# Side-chain swaps in a nanobody against a winged helix-turn-helix regulator

The target is a winged helix-turn-helix transcriptional regulator from the Terrabacteria group, possibly a single domain of it.

Target sequence: MVVEQFKALGDPVRWAIVRELQGGTRCACVLADVAQVSPTLLSHHLKVLREAGLITGVKRGRWIDYSLDTASSATLRTTLDTRVPVGR

Starting nanobody, numbered sequentially along the chain: EVQLVESGGGLVRAGGSLRLSCAASLRSSDLTINVMGWFRQDPGKEREFVAAIFLKYGSTSYPDSVKGRFTISKDNARNAVYLQMNNLKPEDTAVYYCAVVVRSRGALDGLLYWGQGTQVTVSS

Here is the predicted structure of the unmutated complex.
């Protein structure tokens, strides 16, 4: 589990997504803006993060709201420095 | 492609300190290291996360078991990280493995590489 999380966060786009979600629940559209990637590539990154146990998605009508998975991501998430600018 | 050289392990008494080093050699300019870290493993157990540093931003991560005692730092000039281990306890005894995630330009995902491991033994 933690090894998979380490690997998943070893991508700048996925790191940026997780950092954005530290500020609260976000829809895919917001995450697409943060990640600056295509919808197909965003879907891939979200799948990798979800399978690593770092995020959860909850369907709300036609879209999915994403949040950090607090139970399984706490070890890696607790020391991410929020003062560092979000990468592009 | 990627070679990891670990050093700095050994035998130390409880309360002592050790500094582990891990240097990564990249065979191509197309390769980028995104995160480096340390895991440790007792015989018969799964590898335990010890520390990570996310190289782009310098953010660090530690489990509660080592927080406040261990510090990971980087030397970008050498593609190296160091684990300063202070106030060592017998339960810190393990083989410590350097881990890196390396992504080639254009690749969809990075690959995880492991060092050979270095023994740390803390005697009471």
């Amino acid at each position: 589990m933690v090894v998979e999380q380490f690997k998943a966060l070893g991508d700048p786009v996925r790191w940026a997504i997780v950092r954005e979600l530290q500020g609260g629940t976000r829809c895919a559209c917001v995450l697409a803006d943060v990640a600056q990637v295509s919808p197909t590539l965003l879907s891939h990154h979200l799948k990798v993060l979800r399978e690593a146990g770092l995020i959860t998605g909850v369907k709300r009508g036609r879209w999915i709201d994403y949040s950090l998975d607090t139970a399984s991501s706490a070890t890696l998430r607790t020391t991410l420095d929020t003062r560092v600018p979000v990468g592009r | 492609e990627v070679q990891l050289v670990e050093s700095g392990g050994g035998l130390v008494r409880a309360g002592g300190s050790l500094r582990l080093s891990c240097a990564a050699s990249l065979r191509s300019s197309d390769l980028t290291i995104n995160v480096m870290g340390w895991f440790r493993q007792d015989p018969g157990k799964e590898r335990e996360f010890v520390a990570a540093i996310f190289l782009k931003y310098g953010s660090t991560s530690y489990p509660d078991s080592v927080k406040g005692r261990f510090t990971i730092s980087k030397d970008n000039a050498r593609n190296a990280v160091y684990l300063q281990m202070n106030n060592l306890k017998p339960e810190d005894t393990a083989v410590y493995y350097c881990a890196v995630v390396v992504r080639s330009r254009g690749a969809l995902d990075g690959l995880l590489y492991w060092g050979q491991g270095t023994q740390v033994t803390v005697s009471s």

All structures and binding changes described here are computed predictions, not experimental observations.

## Step 1: R105A

The predicted effect of R105A is neutral. Neither arginine nor alanine at this CDR3 position makes steady contact with the target, so shortening the side chain apparently costs nothing. The starting design remains the parent, the best design so far.

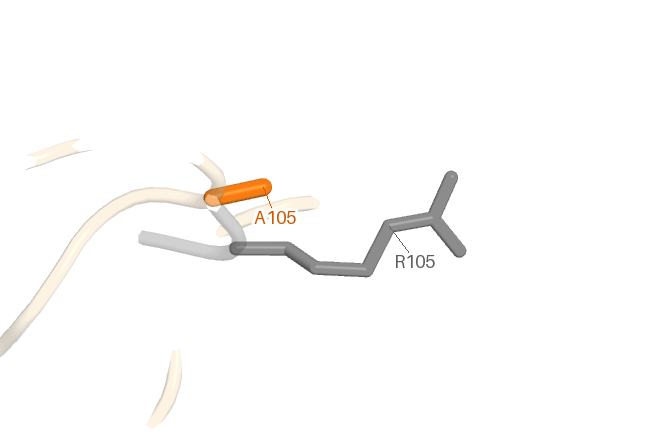
R105A has no target residue near enough to draw; close-ups show the old side chain in gray, the new in orange and target residues in blue. These views use one predicted model apiece and draw its polar contacts as dashes; the discussion ignores those that don't recur across predictions.

## Step 2: S59K/D109H

S59K/D109H brings a large predicted loss. In the parent, CDR2's Ser59 rests against target Leu80, while CDR3's Asp109 forms a salt bridge with target Arg14 and a hydrogen bond to His44. The variant cannot be placed on the target with confidence. Removing an acid that pairs with arginine is a plausible cause, but the lysine could also contribute.

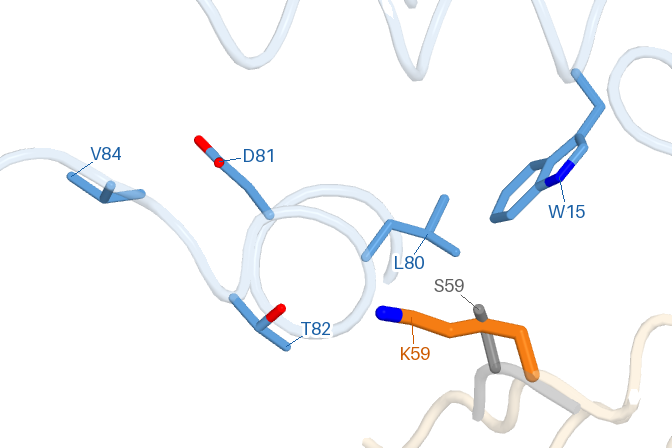
S59K beside target Trp15, Leu80, Asp81, Thr82 and Val84.

## Step 3: G37H/R103N

G37H/R103N comes out far behind in the prediction. Gly37 in CDR1 only grazes target Phe6, and Arg103 in CDR3 only grazes target Asp11. No reliable binding arrangement emerges for the variant. Histidine may not fit where glycine left room, though the two swaps cannot be separated.

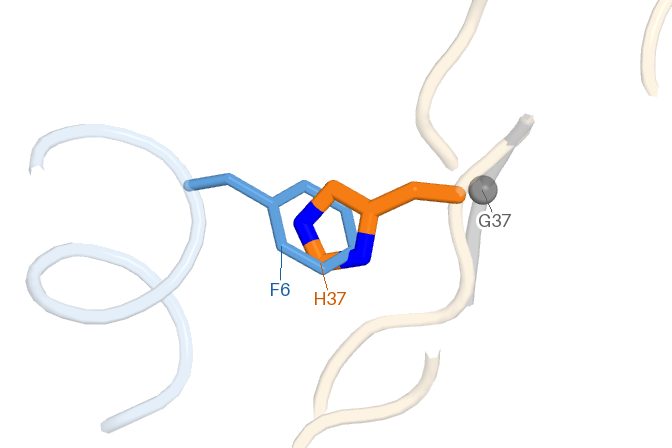
G37H near target Phe6, with the variant overlaid on the parent's pose.

## Step 4: V35L/S59D/L111D

V35L/S59D/L111D gives a predicted gain and becomes the parent. In CDR1, Leu35 keeps valine's contacts with target Phe6 and Gly10 and also reaches Leu9. Asp59 leaves target Leu80 to pack against Trp15, hydrogen-bond to it and form a salt bridge with Arg19. Position 111 in CDR3, previously free, now brushes target Lys7.

Fuller hydrophobic packing and the new charge pair could both contribute. The gain comes despite binder Asn34, Phe49 and Phe54 losing their packing against target Gly10, Leu76 and Leu80, respectively.

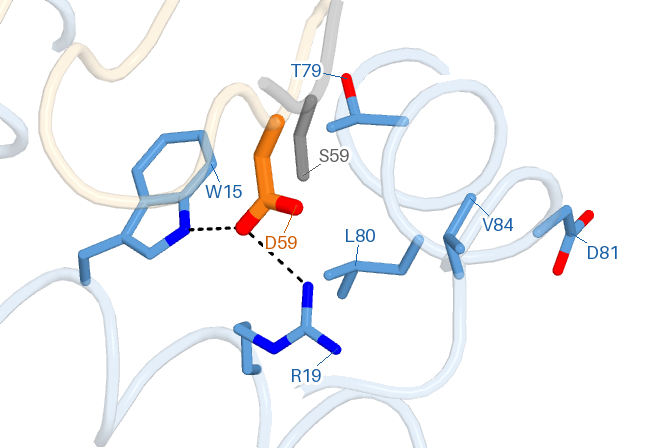
S59D among target Trp15, Arg19, Thr79, Leu80, Asp81 and Val84.

## Step 5: D59T

D59T is expected to hurt. Threonine still touches target Trp15, but the hydrogen bond and the Arg19 salt bridge disappear. This small, uncharged residue seems to offer too little in exchange, even though binder Phe49 regains target Leu76 and binder Tyr57 settles against Trp15. Asp59 stays.

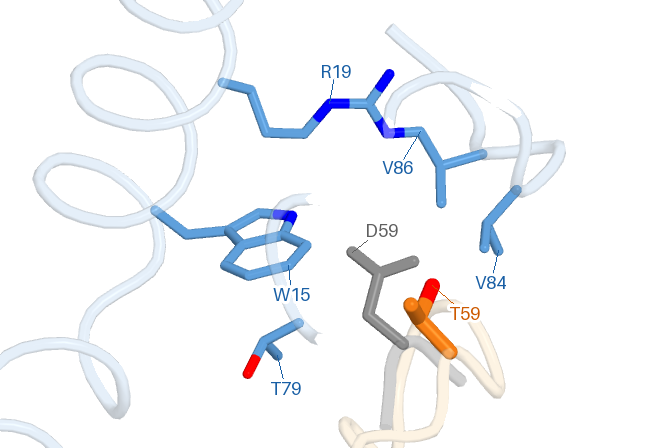
D59T with target Trp15, Arg19, Thr79, Val84 and Val86.

## Step 6: A99W/D109H

For A99W/D109H, the predicted effect is negative. Trp99 in CDR3 packs against target Phe6, as alanine did. His109 touches target Val48 and gives up aspartate's bonds to Arg14 and His44. Binder Phe49 and Tyr57 gain contacts, but binder Asn34 loses its hydrogen bond to the target's Gly10 backbone, and binder Leu112 leaves Phe6. Either the missing acid or tryptophan's bulk could be responsible.

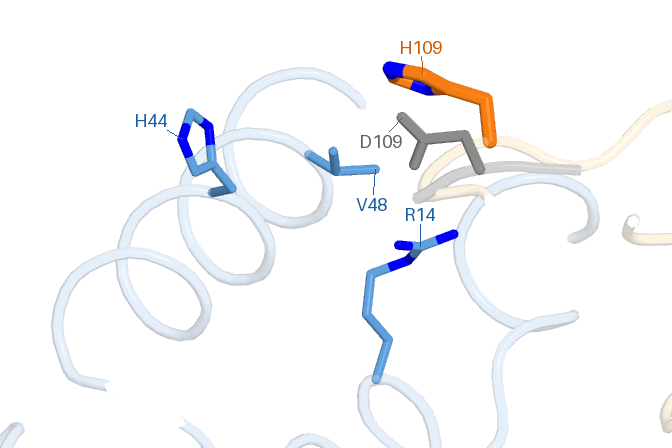
D109H with target Arg14, His44 and Val48.

## Step 7: D59Y

D59Y comes out level in the prediction. Tyrosine forfeits the hydrogen bond to target Trp15 and the salt bridge to Arg19, but packs against both Trp15 and Leu80. Its broad ring may compensate in a way threonine could not, so charge does not appear essential here. The parent keeps Asp59.

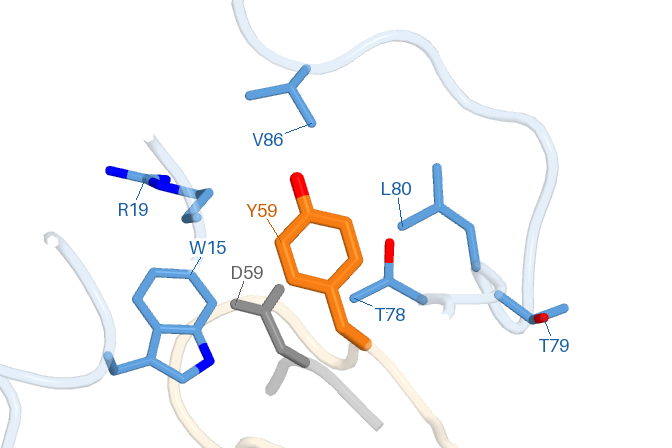
D59Y among target Trp15, Arg19, Thr78, Thr79, Leu80 and Val86.

## Step 8: K56V

K56V is expected to help, and it is carried forward. Lys56 in CDR2 has no lasting target contact, whereas valine sits against target Pro12. Neighboring Tyr57 also comes to rest on target Trp15 and Arg19. A compact hydrophobe suits proline's nonpolar ring, and shedding a positive charge near an arginine-bearing helix may add to the benefit.

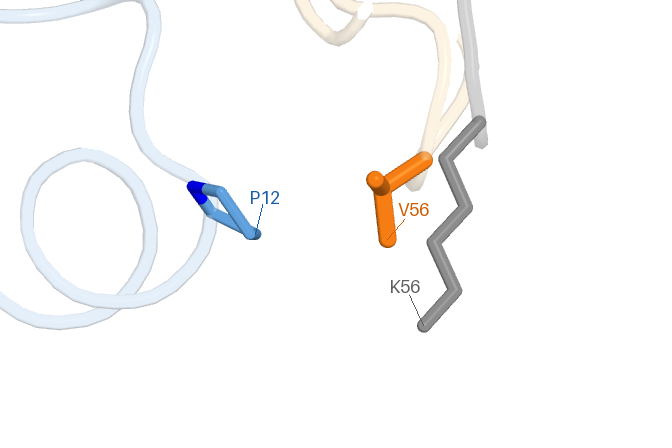
K56V next to target Pro12.

## Step 9: Y57W/T60L/V101G

Y57W/T60L/V101G produces a predicted loss. Trp57 adds target Ala16 to tyrosine's contacts with Trp15 and Arg19. Position 60 in CDR2 stays marginal, skimming target Thr79, and binder Phe49 picks up target Thr75. In CDR3, Gly101 loses valine's packing against target Phe6 and Gly10. That vacated hydrophobic space is the likeliest explanation, although V101G is not tested alone.

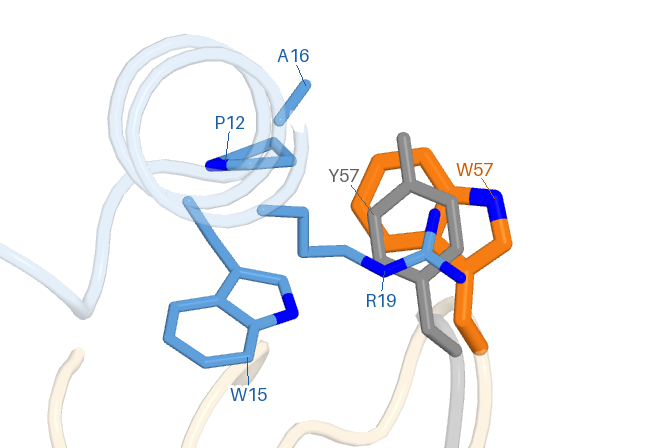
Y57W with target Pro12, Trp15, Ala16 and Arg19.

## Step 10: Y57P

Y57P leaves predicted binding about the same. Proline makes only glancing contact with target Trp15 and Arg19, where tyrosine packed. Binder Arg103 now meets target Asp11, and the backbone of binder Leu108 hydrogen-bonds to target Arg14. Meanwhile, binder Asn34 loses its bond to target Gly10, and binder Leu112 slips off target Lys7. These shifts may cancel out, and the parent is unchanged.

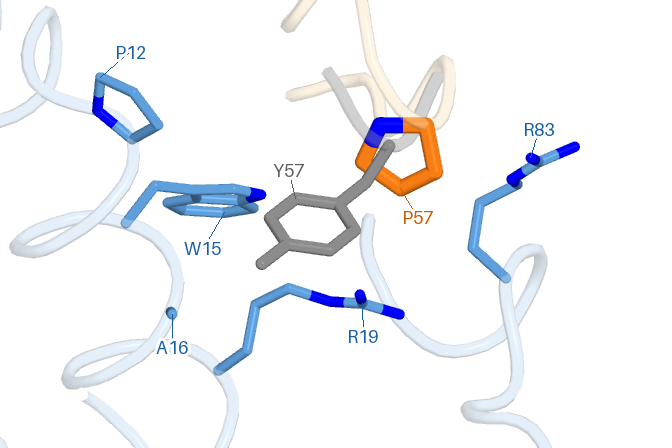
Y57P with target Pro12, Trp15, Ala16, Arg19 and Arg83.

## Step 11: L55I/Y57P

L55I/Y57P comes out ahead in the prediction and becomes the parent. Neither leucine nor isoleucine at CDR2 position 55 steadily touches the target, and Pro57 merely skims target Trp15. Binder Asn34 recovers its packing against target Gly10.

Since Y57P alone was neutral, L55I makes the difference, at least alongside proline. Its contacts do not explain why; the beta-branched side chain might influence the loop's shape.

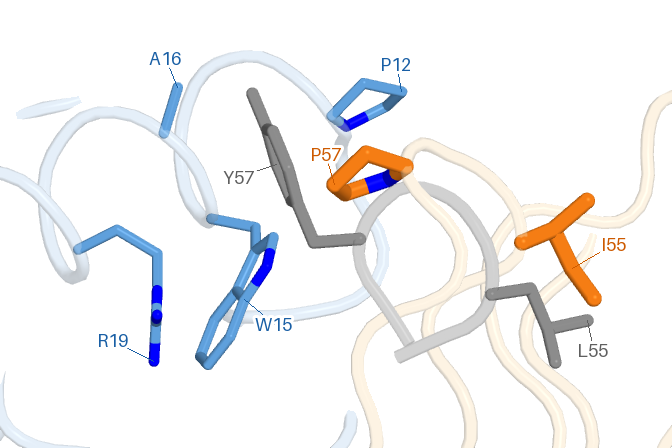
Y57P and L55I with target Pro12, Trp15, Ala16 and Arg19.

## Step 12: D109E/G110F/L112F

The predicted effect of D109E/G110F/L112F, all in CDR3, is strongly negative. Glu109 keeps the charge but loses aspartate's hold on target Arg14 and His44. Phe110 lies against target Gly10, Asp11 and Pro12, whereas glycine only approached Lys7. Phe112 adds target Val3 to leucine's contacts with Phe6 and Lys7. The extra packing does not rescue the design, perhaps because the larger residues pull the loop away from Arg14.

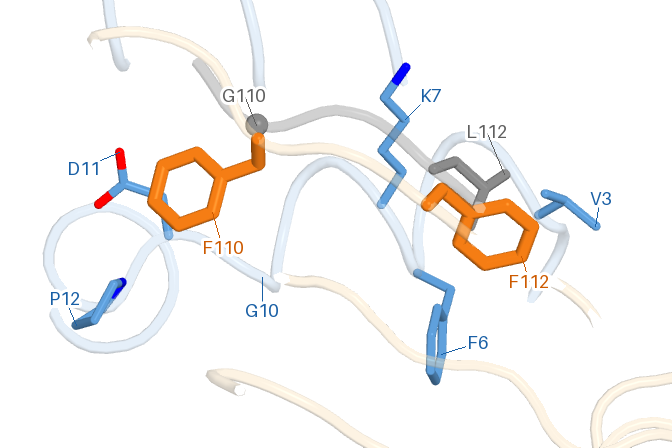
L112F and G110F with target Val3, Phe6, Lys7, Gly10, Asp11 and Pro12.

## Step 13: F54Y

F54Y is expected to hurt badly. Both rings at this CDR2 position pack against target Leu9 and Trp15, but with tyrosine, binder Asn34 no longer packs on target Gly10. So modest a contact change hardly explains the size of the loss. The added hydroxyl may be crowded, or buried without a hydrogen-bond partner.

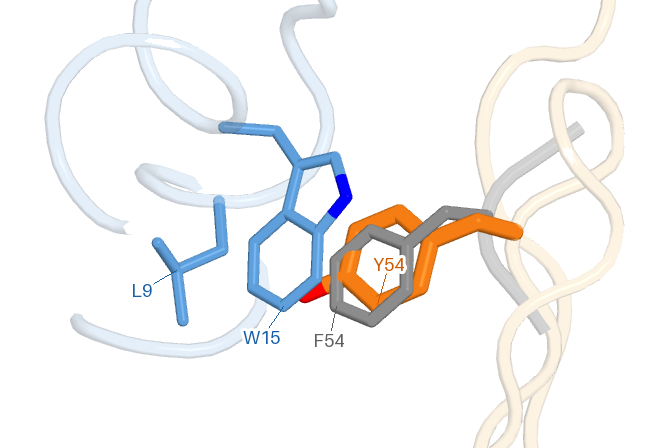
F54Y beside target Leu9 and Trp15.

## Step 14: D59E/A99V

D59E/A99V falls behind in the prediction. Glu59 preserves aspartate's interactions with target Trp15 and Arg19 and adds packing against Arg19. Val99 touches target Phe6, just as alanine did. The contacts leave the loss unexplained; glutamate's extra flexibility or crowding by valine are both possibilities.

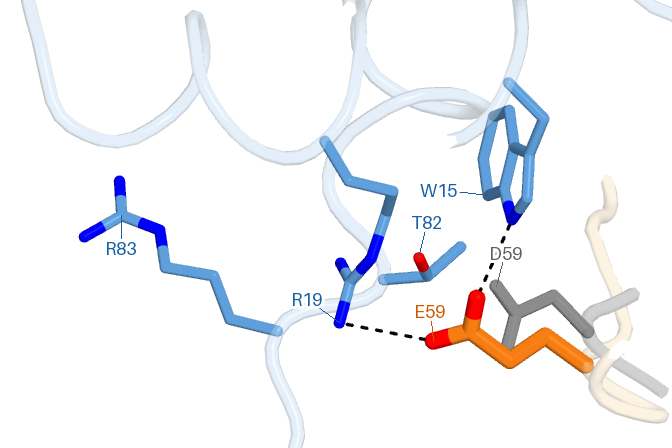
D59E with target Trp15, Arg19, Thr82 and Arg83.

## Step 15: L35Y/D111E

With L35Y/D111E, the predicted loss is large. Tyr35 meets the same target residues as leucine: Phe6, Leu9 and Gly10. Glu111 loses aspartate's faint contact with target Lys7, and binder Asn34 stops packing against Gly10. The ring may be too bulky, though D111E could share the blame.

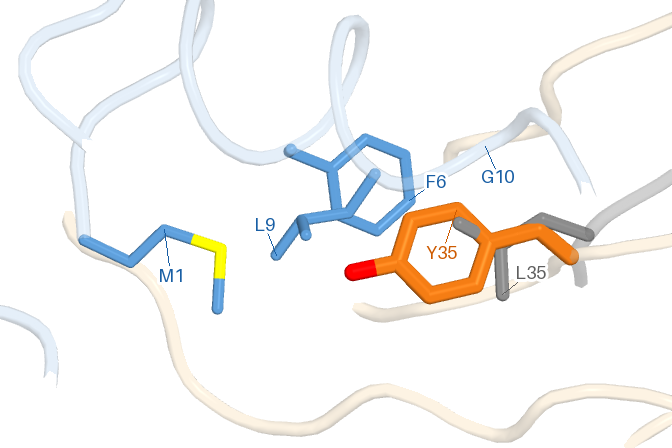
L35Y with target Met1, Phe6, Leu9 and Gly10.

## Step 16: L35F

L35F carries a large predicted loss. Phenylalanine retains leucine's contacts with target Phe6, Leu9 and Gly10, while binder Asn34 again loses its packing on Gly10. With no hydroxyl and no second swap involved, this suggests that an aromatic ring itself fits poorly here.

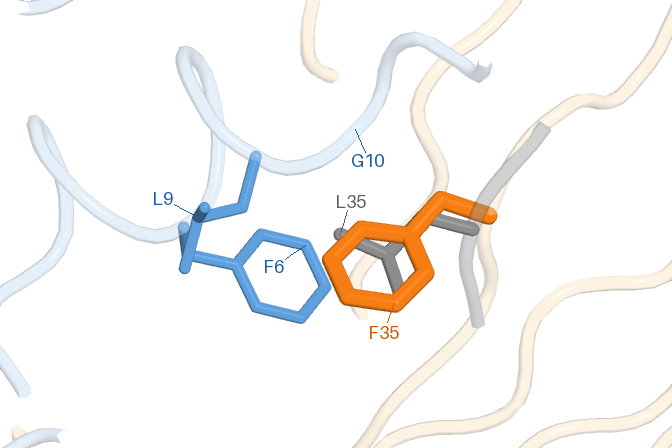
L35F with target Phe6, Leu9 and Gly10.

## The best design

The parent from step 11 is the best overall, carrying V35L/L55I/K56V/Y57P/S59D/L111D. It comes out far ahead of the starting nanobody in the prediction, with a confidently modelled interface.

Final sequence: EVQLVESGGGLVRAGGSLRLSCAASLRSSDLTINLMGWFRQDPGKEREFVAAIFIVPGDTSYPDSVKGRFTISKDNARNAVYLQMNNLKPEDTAVYYCAVVVRSRGALDGDLYWGQGTQVTVSS

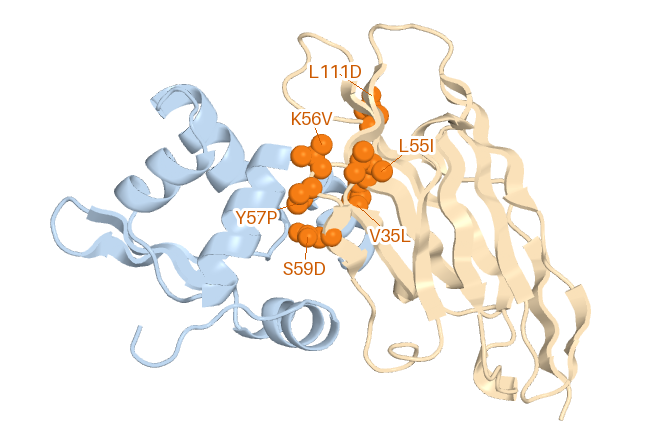
The final complex, with the target in pale blue, the binder in pale orange and side chains that differ from the start as orange spheres.

## What this target wants

The predictions favor close-fitting hydrophobic cover for the target's N-terminal helix and the adjoining Gly10. Binder Leu35, Phe39, Phe49, Ala52, Ala99, Val101 and Leu112 surround target Phe6, while binder Trp114 covers Val3 and Phe54 spans Leu9 and Trp15. The clearest preferences are leucine over an aromatic at binder position 35 and phenylalanine over tyrosine at 54. In CDR2, Val56 is favored over lysine, and Ile55 together with Pro57.

Around this core, the predictions favor short acids facing the target's arginines. Binder Asp109 engages Arg14 and His44, and Asp59 engages Arg19 and Trp15; tyrosine does about as well at 59, but threonine falls short. Binder Asn34 hydrogen-bonds to the target's Gly10 backbone, and binder Ser61, Tyr62 and Lys67 to the backbone at Thr78 and Thr79.

The predictions also caution against enlarging binder Gly37 or Ala99, trimming Val101, replacing Asp109, or putting aromatics at 110 and 112, though these swaps were tried only in combinations. On this surface, a larger side chain often keeps or adds contacts while the design as a whole loses predicted binding.